The binding site on GrdX from Vagococcus poses a problem of mixed chemistry. Leucine, isoleucine and valine side chains lie among glutamates, with a lysine and an arginine nearby, so a binder faces nonpolar surface and charges of both signs.

Target sequence: MVILTNNPKIANLKTSEKIDYQEVDYQTILVIAKRYVVEGKQTLLIHPLSGSIKPNETIYKTIILTDSEKEEIDLESLILIESAEAVVEKFLNNQPVPNWNEKILTDFAWVDYYIMMSTFERIGLKVS

Starting design, a helical minibinder of 94 residues: SAEKILAELLEAISEILPAEGIDPKKVEKQVKKLAKHLRKKLSKGSSNFKDVKKAIKSSEALRYAVKQIIDQIEKKGSNNPKYQQVIETLRKLL

Structure prediction before any mutation:
């Protein structure tokens, strides 16, 4: 699997899976995920907007893709990414991310971490 | 109108794909997803071919889907004038 994330708590996980840590915003994580789908012909393993945190509240996003390449682009994954980009843009245009202090940003990073730990367990990905 | 152009394209695609031995249920689902995605890209009040073309050009998903449909029709070698008109229209959207 490929774990694409801007969350340093996820980047520090010990796993045999590839972690692609990018110090970029939420929207740019989605753009990079789209490159994996289009250029890498990889498939989303989870919905790109899974979880309960609004994209205009958190800055953190983690995406999980297959590490195996298909012959053709996975159109369903591509539609999901483009739909997610549109939803995120709409939220940010309506209300930008607040100027969170460092403590609140750390709390959001931990919330994303625990959501992703639950997701890893559900899909059978082993982390330590 | 943009809705009329979309409906005509989707109807033509629905007529072609079963004749080529492709699973109708899988094709119908893909066509519905394509239509829904295109409608999200169209601005409120969009009503012409130029608006549809702009929406398709701005989306890698829509461009890829249109190219795959053209390729499927061309590989089957249909000489039906209706299908040739559909291909020509789809190419103008790319």
């Amino acid at each position: 699997m490929v774990i694409l994330t801007n969350n340093p708590k996820i980047a520090n996980l010990k796993t045999s899976e590839k972690i692609d840590y990018q110090e970029v915003d939420y929207q740019t994580i989605l753009v990079i995920a789209k490159r994996y789908v289009v250029e890498g012909k990889q498939t989303l393993l989870i919905h790109p907007l899974s979880g309960s945190i609004k994209p205009n509240e958190t800055i953190y996003k983690t995406i999980i893709l297959t590490d195996s390449e298909k012959e053709e682009i996975d159109l369903e994954s591509l539609i999901l990414i483009e739909s997610a980009e549109a939803v995120v843009e709409k939220f940010l245009n309506n209300q930008p991310v607040p100027n969170w202090n460092e403590k609140i940003l750390t709390d959001f990073a931990w919330v994303d971490y625990y959501i992703m730990m639950s997701t890893f367990e559900r899909i059978g990905l082993k982390v330590s | 109108s943009a809705e009329k152009i979309l409906a005509e394209l989707l109807e033509a695609i629905s007529e072609i794909l079963p004749a080529e031995g492709i699973d109708p249920k899988k094709v119908e689902k893909q066509v519905k997803k394509l239509a829904k995605h295109l409608r999200k890209k169209l601005s409120k009040g969009s009503s012409n071919f130029k608006d549809v073309k702009k929406a398709i050009k701005s989306s890698e998903a829509l461009r890829y889907a249109v190219k795959q449909i053209i390729d499927q029709i061309e590989k089957k070698g249909s000489n039906n004038p209706k299908y040739q008109q559909v291909i020509e229209t789809l190419r103008k959207l790319l």

All structures and outcomes come from comparing computed predictions, not from measurement. Each round mutates the parent sequence, meaning the best design so far. Residues of GrdX are marked "target", and all others belong to the binder.

Round 1 combines E60F, A61T and Y64G in helix 4. E60 forms a salt bridge with target R35, A61 rests against target L78 and I79, both backbones hydrogen-bond to target E82, and Y64 contacts target I73. Predicted binding deteriorates sharply versus the parent sequence. The variant cannot be placed reliably on the target, perhaps because several neighboring contacts are disturbed at once.

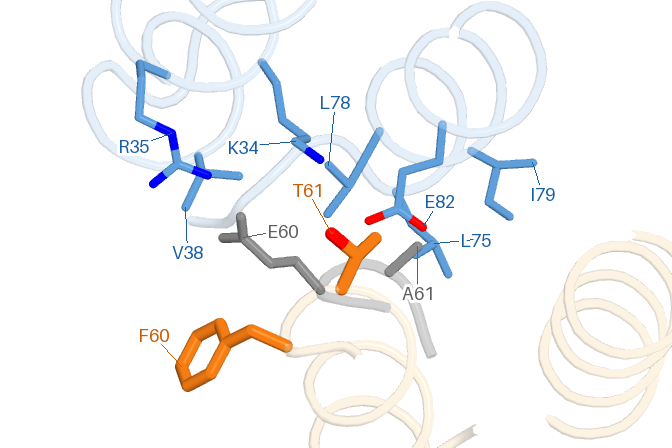
E60F and A61T overlaid on the parent's pose near target R35, L78, I79 and E82, with old side chains gray, new ones orange and target residues blue. Only one of the repeated predictions is pictured each time, with dashes for its possible hydrogen bonds; the text follows the consensus of the predictions, so the two can differ.

Round 2 pairs K33L in helix 2 with Q72M in helix 4. K33 forms a salt bridge with target E76, while Q72 has no stable contact. Due to these mutations, the modelled interaction is reinforced, and both are carried forward. L33 lies against target L75, E76 and I79, E60 gains a salt bridge with target K34, and M72 stays unengaged. Covering nonpolar surface plausibly outweighs an exposed ion pair, although K33L is not tested alone.

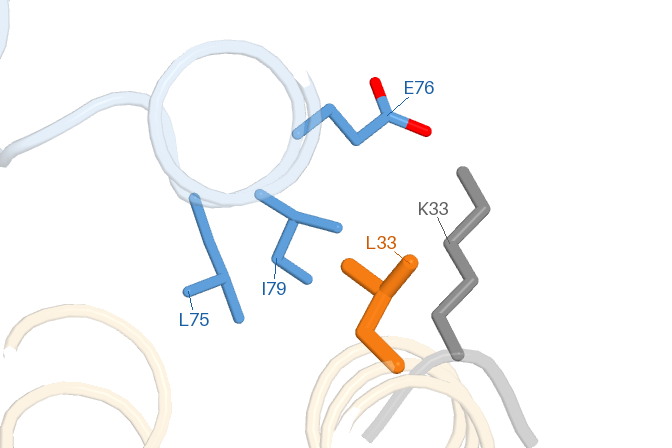
K33L beside target L75, E76 and I79.

Round 3 introduces Q30S and H37Y in helix 2. Q30 grazes target L75, and H37 contacts target I79 and hydrogen-bonds to target E82. The variant is predicted to be on par with the parent sequence, which is retained. S30 loses the marginal contact, while Y37 reproduces both histidine interactions, suggesting that either polar aromatic ring can serve here.

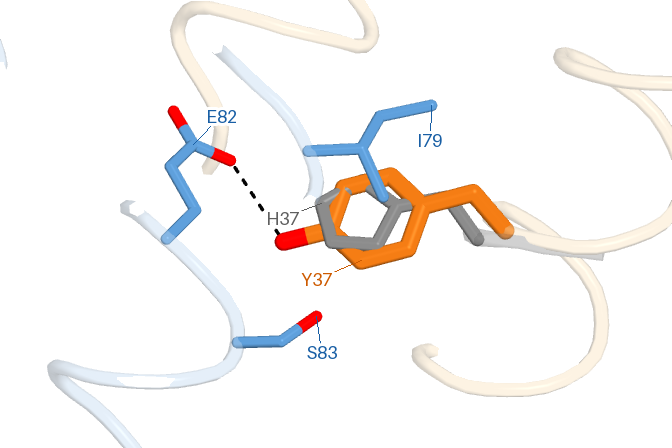
H37Y beside target I79, E82 and S83.

Round 4 tests K29R, L33S and A65N. In helix 2, K29 pairs with target E76 and L33 covers target L75, E76 and I79; in helix 4, A65 meets target L75. The computed binding outcome, relative to the parent sequence, is a loss. R29 forms no salt bridge, S33 only brushes target L75 and I79, and H37 loses its packing against target I79. N65 still meets target L75. Polar side chains probably suit this hydrophobic patch poorly, though the lost ion pair may also matter.

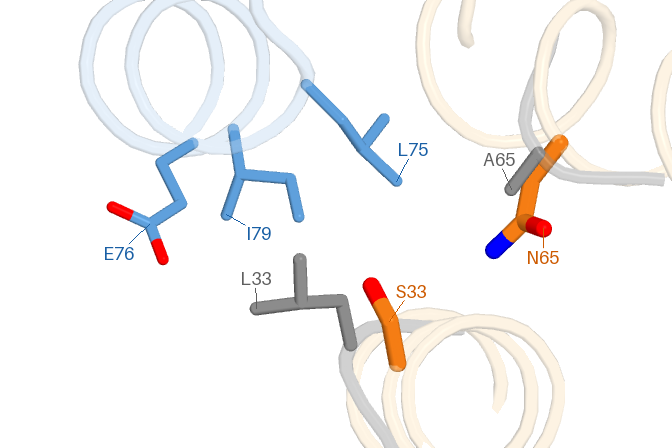
L33S and A65N beside target L75, E76 and I79.

Round 5 makes K26R, Q30S and E60M. K26 has no stable contact, Q30 grazes target L75, and E60 pairs with target K34 and R35 while lying near the like charge of target E82. Predicted binding deteriorates versus the parent sequence. R26 reaches target E72, and M60 contacts target L78 and keeps its backbone hydrogen bond. However, both salt bridges at position 60 disappear, as do the hydrogen bonds of H37 and Y64 and the packing of A65. The new contacts apparently fail to repay these losses.

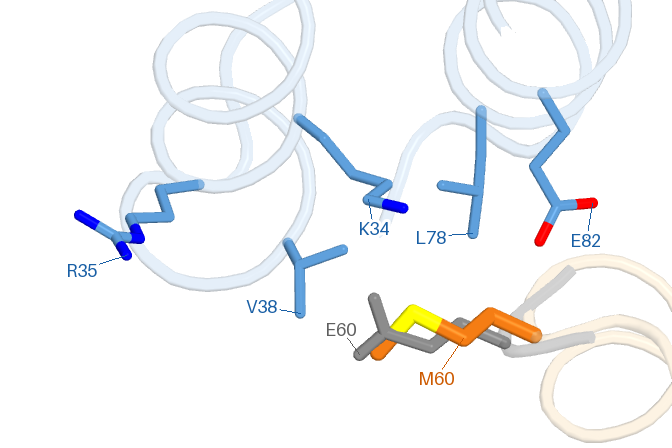
E60M beside target K34, R35, V38, L78 and E82.

Round 6 combines K40I and S59H. K40 in helix 2 lightly touches target S83, and S59, in the loop before helix 4, hydrogen-bonds to target E82. Due to these mutations, the predicted interaction is severely undermined. No dependable bound arrangement emerges. One possibility is that an imidazole ring cannot fit where the small serine hydroxyl meets the carboxylate, but K40I may contribute.

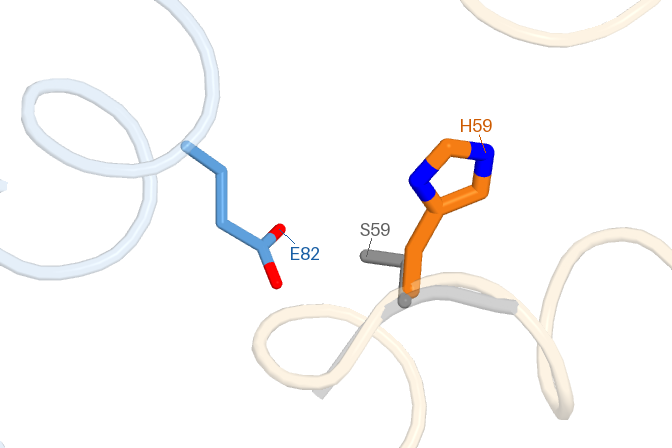
S59H beside target E82.

Round 7 pairs H37Y with Y64V. H37 contacts target I79 and E82, while Y64 lies against target I73 and hydrogen-bonds to its backbone. The variant is predicted to be a better binder than the parent sequence, and both mutations are kept. Y37 preserves the histidine's contacts, and V64 fits against target I73 and L78. Q68 takes over the hydrogen bond to the target I73 backbone, and E60 gains contact with target V38. Since H37Y with Q30S changes little, the likelier source is closer packing around the smaller valine, though neither mutation is isolated.

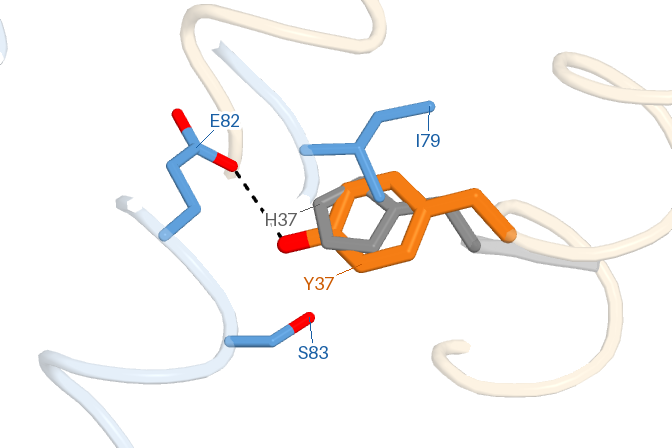
H37Y with target I79, E82 and S83.

Round 8 introduces I22V and S43G at loop positions with no stable target contact. The computed binding outcome is a wash, so the parent sequence stands. Neither new residue engages GrdX. Contacts appear elsewhere, including a salt bridge from K26 to target E71, without evident benefit.

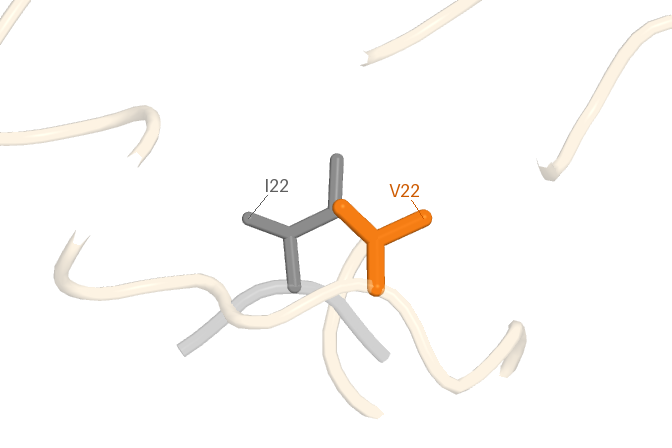
I22V, with no target residue close enough to draw.

Round 9 tests K26H and A65I. In the current parent, K26 forms a salt bridge with target E72, and A65 sits against target L75. Predicted binding deteriorates versus the parent sequence. H26 and Q30 hydrogen-bond to target E72, and I65 still meets target L75, but A61 loses contact with target I79. The branched side chain may prop helix 4 away from the surface, and a mostly neutral histidine may substitute poorly for lysine.

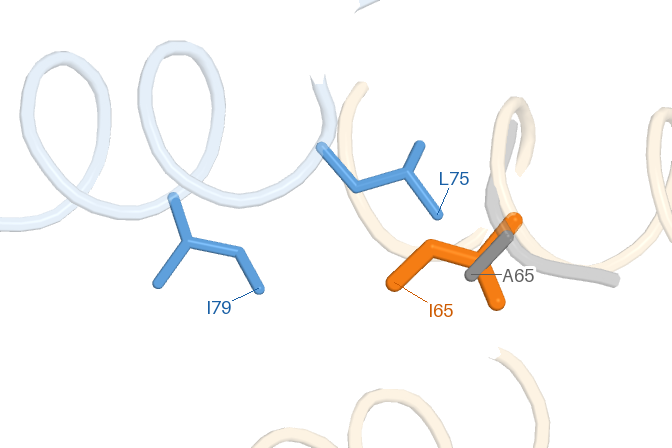
A65I beside target L75 and I79.

Round 10 makes L33F, S59T and E60K. L33 covers target L75, E76 and I79, S59 hydrogen-bonds to target E82, and E60 engages target R35, V38 and E82. Due to these mutations, the modelled interaction is greatly weakened. F33 keeps the leucine's contacts, but T59 and K60 only skim the surface. Positions 37, 59 and 60 all lose their hydrogen bonds to target E82, and the salt bridges to target R35 and E76 vanish. Charge reversal near target K34 and R35, with added bulk at position 59, plausibly dismantles this network.

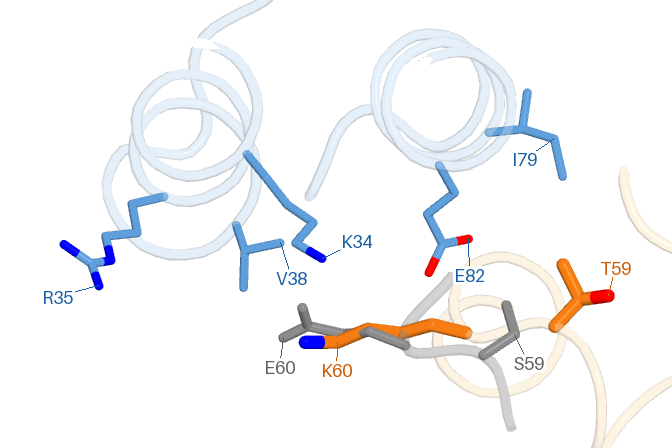
E60K and S59T beside target K34, R35, V38, I79 and E82.

Round 11 combines S59H, E60K and A61Y. All three original residues hydrogen-bond to target E82; E60 also pairs with target R35, and A61 nestles against target L78 and I79. The variant is expected to be a far poorer binder than the parent sequence. H59 scarcely reaches target E82, K60 has no stable contact, and Y61 lies against target K34, V38 and L78 without the backbone hydrogen bond. Larger side chains probably displace this segment from the carboxylate, with the reversed charge adding repulsion.

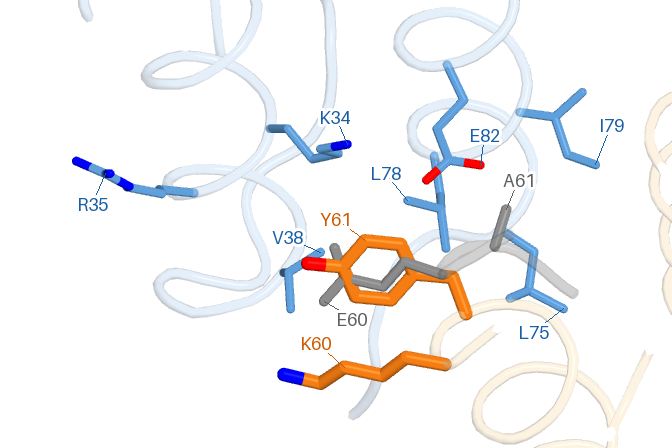
A61Y and E60K beside target K34, R35, V38, L78 and E82.

Round 12 introduces A61P and Q68V in helix 4. A61 hydrogen-bonds through its backbone to target E82, and Q68 hydrogen-bonds to the backbone of target I73. The computed binding outcome, against the parent sequence, is a large loss. The variant's placement is too uncertain to assign contacts. Proline lacks a backbone NH and valine lacks a side-chain amide, so the loss of both hydrogen bonds is a reasonable explanation.

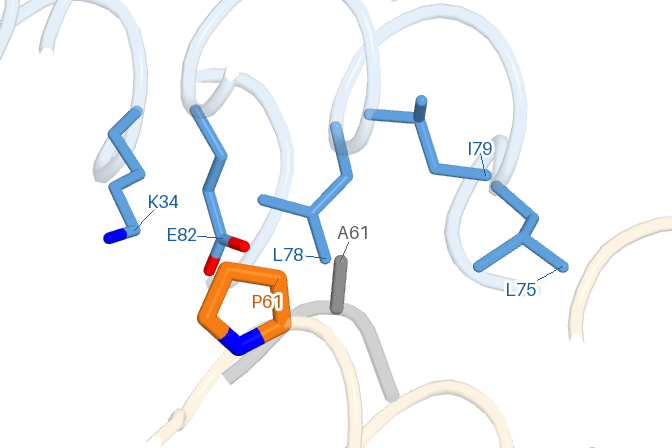
A61P overlaid on the parent's pose near target K34, L75, L78, I79 and E82.

Round 13 tests L34I, I56V and Q85K, in helices 2, 3 and 5, respectively. None of the original residues contacts GrdX consistently. Predicted binding improves over the parent sequence, and all three mutations are carried forward. I34 now reaches target L75, V56 and K85 remain unengaged, and E60 loses contact with target V38. Extra coverage of the hydrophobic patch may account for the gain, but effects within the binder's fold cannot be excluded.

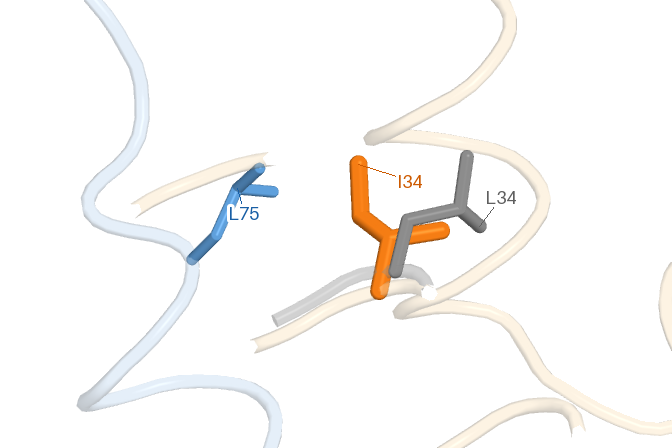
L34I beside target L75.

Round 14 pairs S1G at the N-terminus with P18D in helix 1, replacing residues with no stable target contact. Due to these mutations, the predicted interaction is undermined. The new residues also stay clear of GrdX, and the contacts do not explain the result.

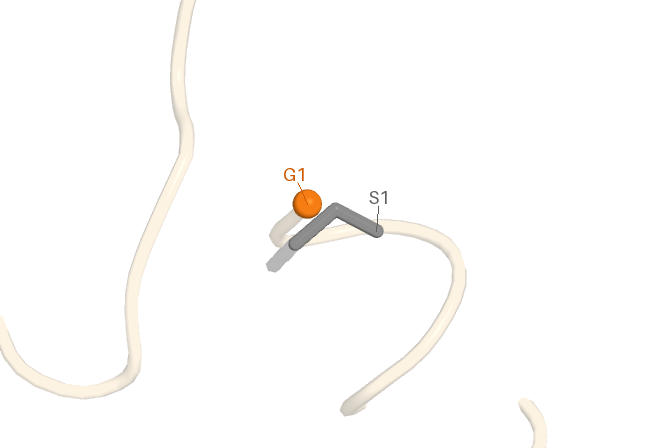
S1G, with no target residue close enough to draw.

Round 15 makes E15D in helix 1 and N48S in a loop, again at positions without lasting target contact. The variant is predicted to be a poorer binder than the parent sequence. Neither replacement engages GrdX, but K26 loses its salt bridge with target E72 while E60 regains contact with target V38. The effect is presumably indirect.

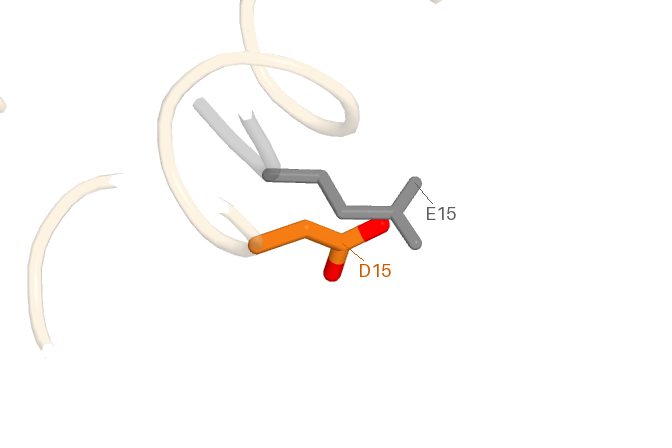
E15D, with no target residue close enough to draw.

Round 16 combines P24A in helix 2, N80H in a loop and E88S in helix 5. None of the original residues holds a contact with GrdX. The computed binding outcome, relative to the parent sequence, is a loss. The replacements make no contacts either, yet I34 separates from target L75, possibly through a shift in helix 2.

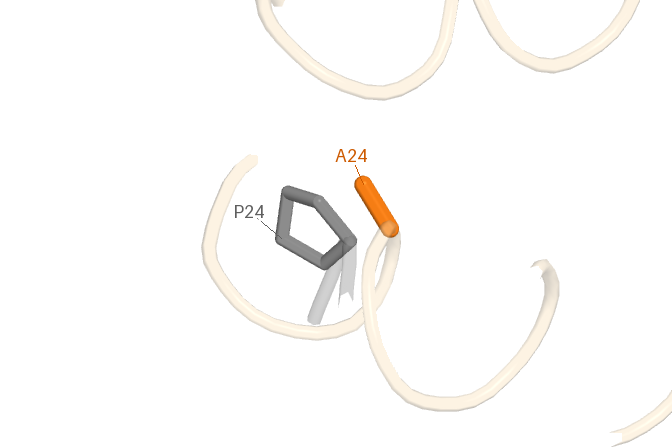
P24A, with no target residue close enough to draw.

The best design overall is that of round 13, which carries K33L, L34I, H37Y, I56V, Y64V, Q72M and Q85K. It is predicted to bind far better than the starting design, and its interface is modelled with confidence.

Final sequence: SAEKILAELLEAISEILPAEGIDPKKVEKQVKLIAKYLRKKLSKGSSNFKDVKKAVKSSEALRVAVKQIIDMIEKKGSNNPKYQKVIETLRKLL

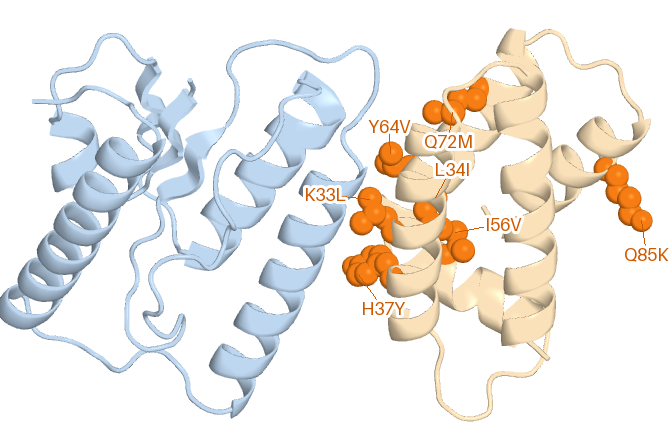
The final complex, with the target pale blue, the binder pale orange and side chains that differ from the start as orange spheres.

The predictions favor a binder that covers target I73, L75, L78 and I79 with closely fitting aliphatic side chains: L33 and I34 from helix 2, and the compact A61, V64 and A65 from helix 4. They also favor surrounding target E82 with hydrogen-bond donors, namely the small S59, the backbones of positions 60 and 61, and tyrosine or histidine at position 37. At the rim, the preferred design matches charges, with E60 facing target K34 and R35, and K26 and K29 facing target E72 and E76, while the Q68 amide bonds to the backbone of target I73.

Because every round changes several residues, the cautions are inferences. The predictions disfavor variants with added bulk at positions 59, 61 or 65, proline at 61, a small polar residue at 33, or a nonpolar or positive residue at 60. Every large predicted loss involves a mutation within positions 59 to 61, making this the segment most worth preserving, although mutations outside the interface can also weaken predicted binding.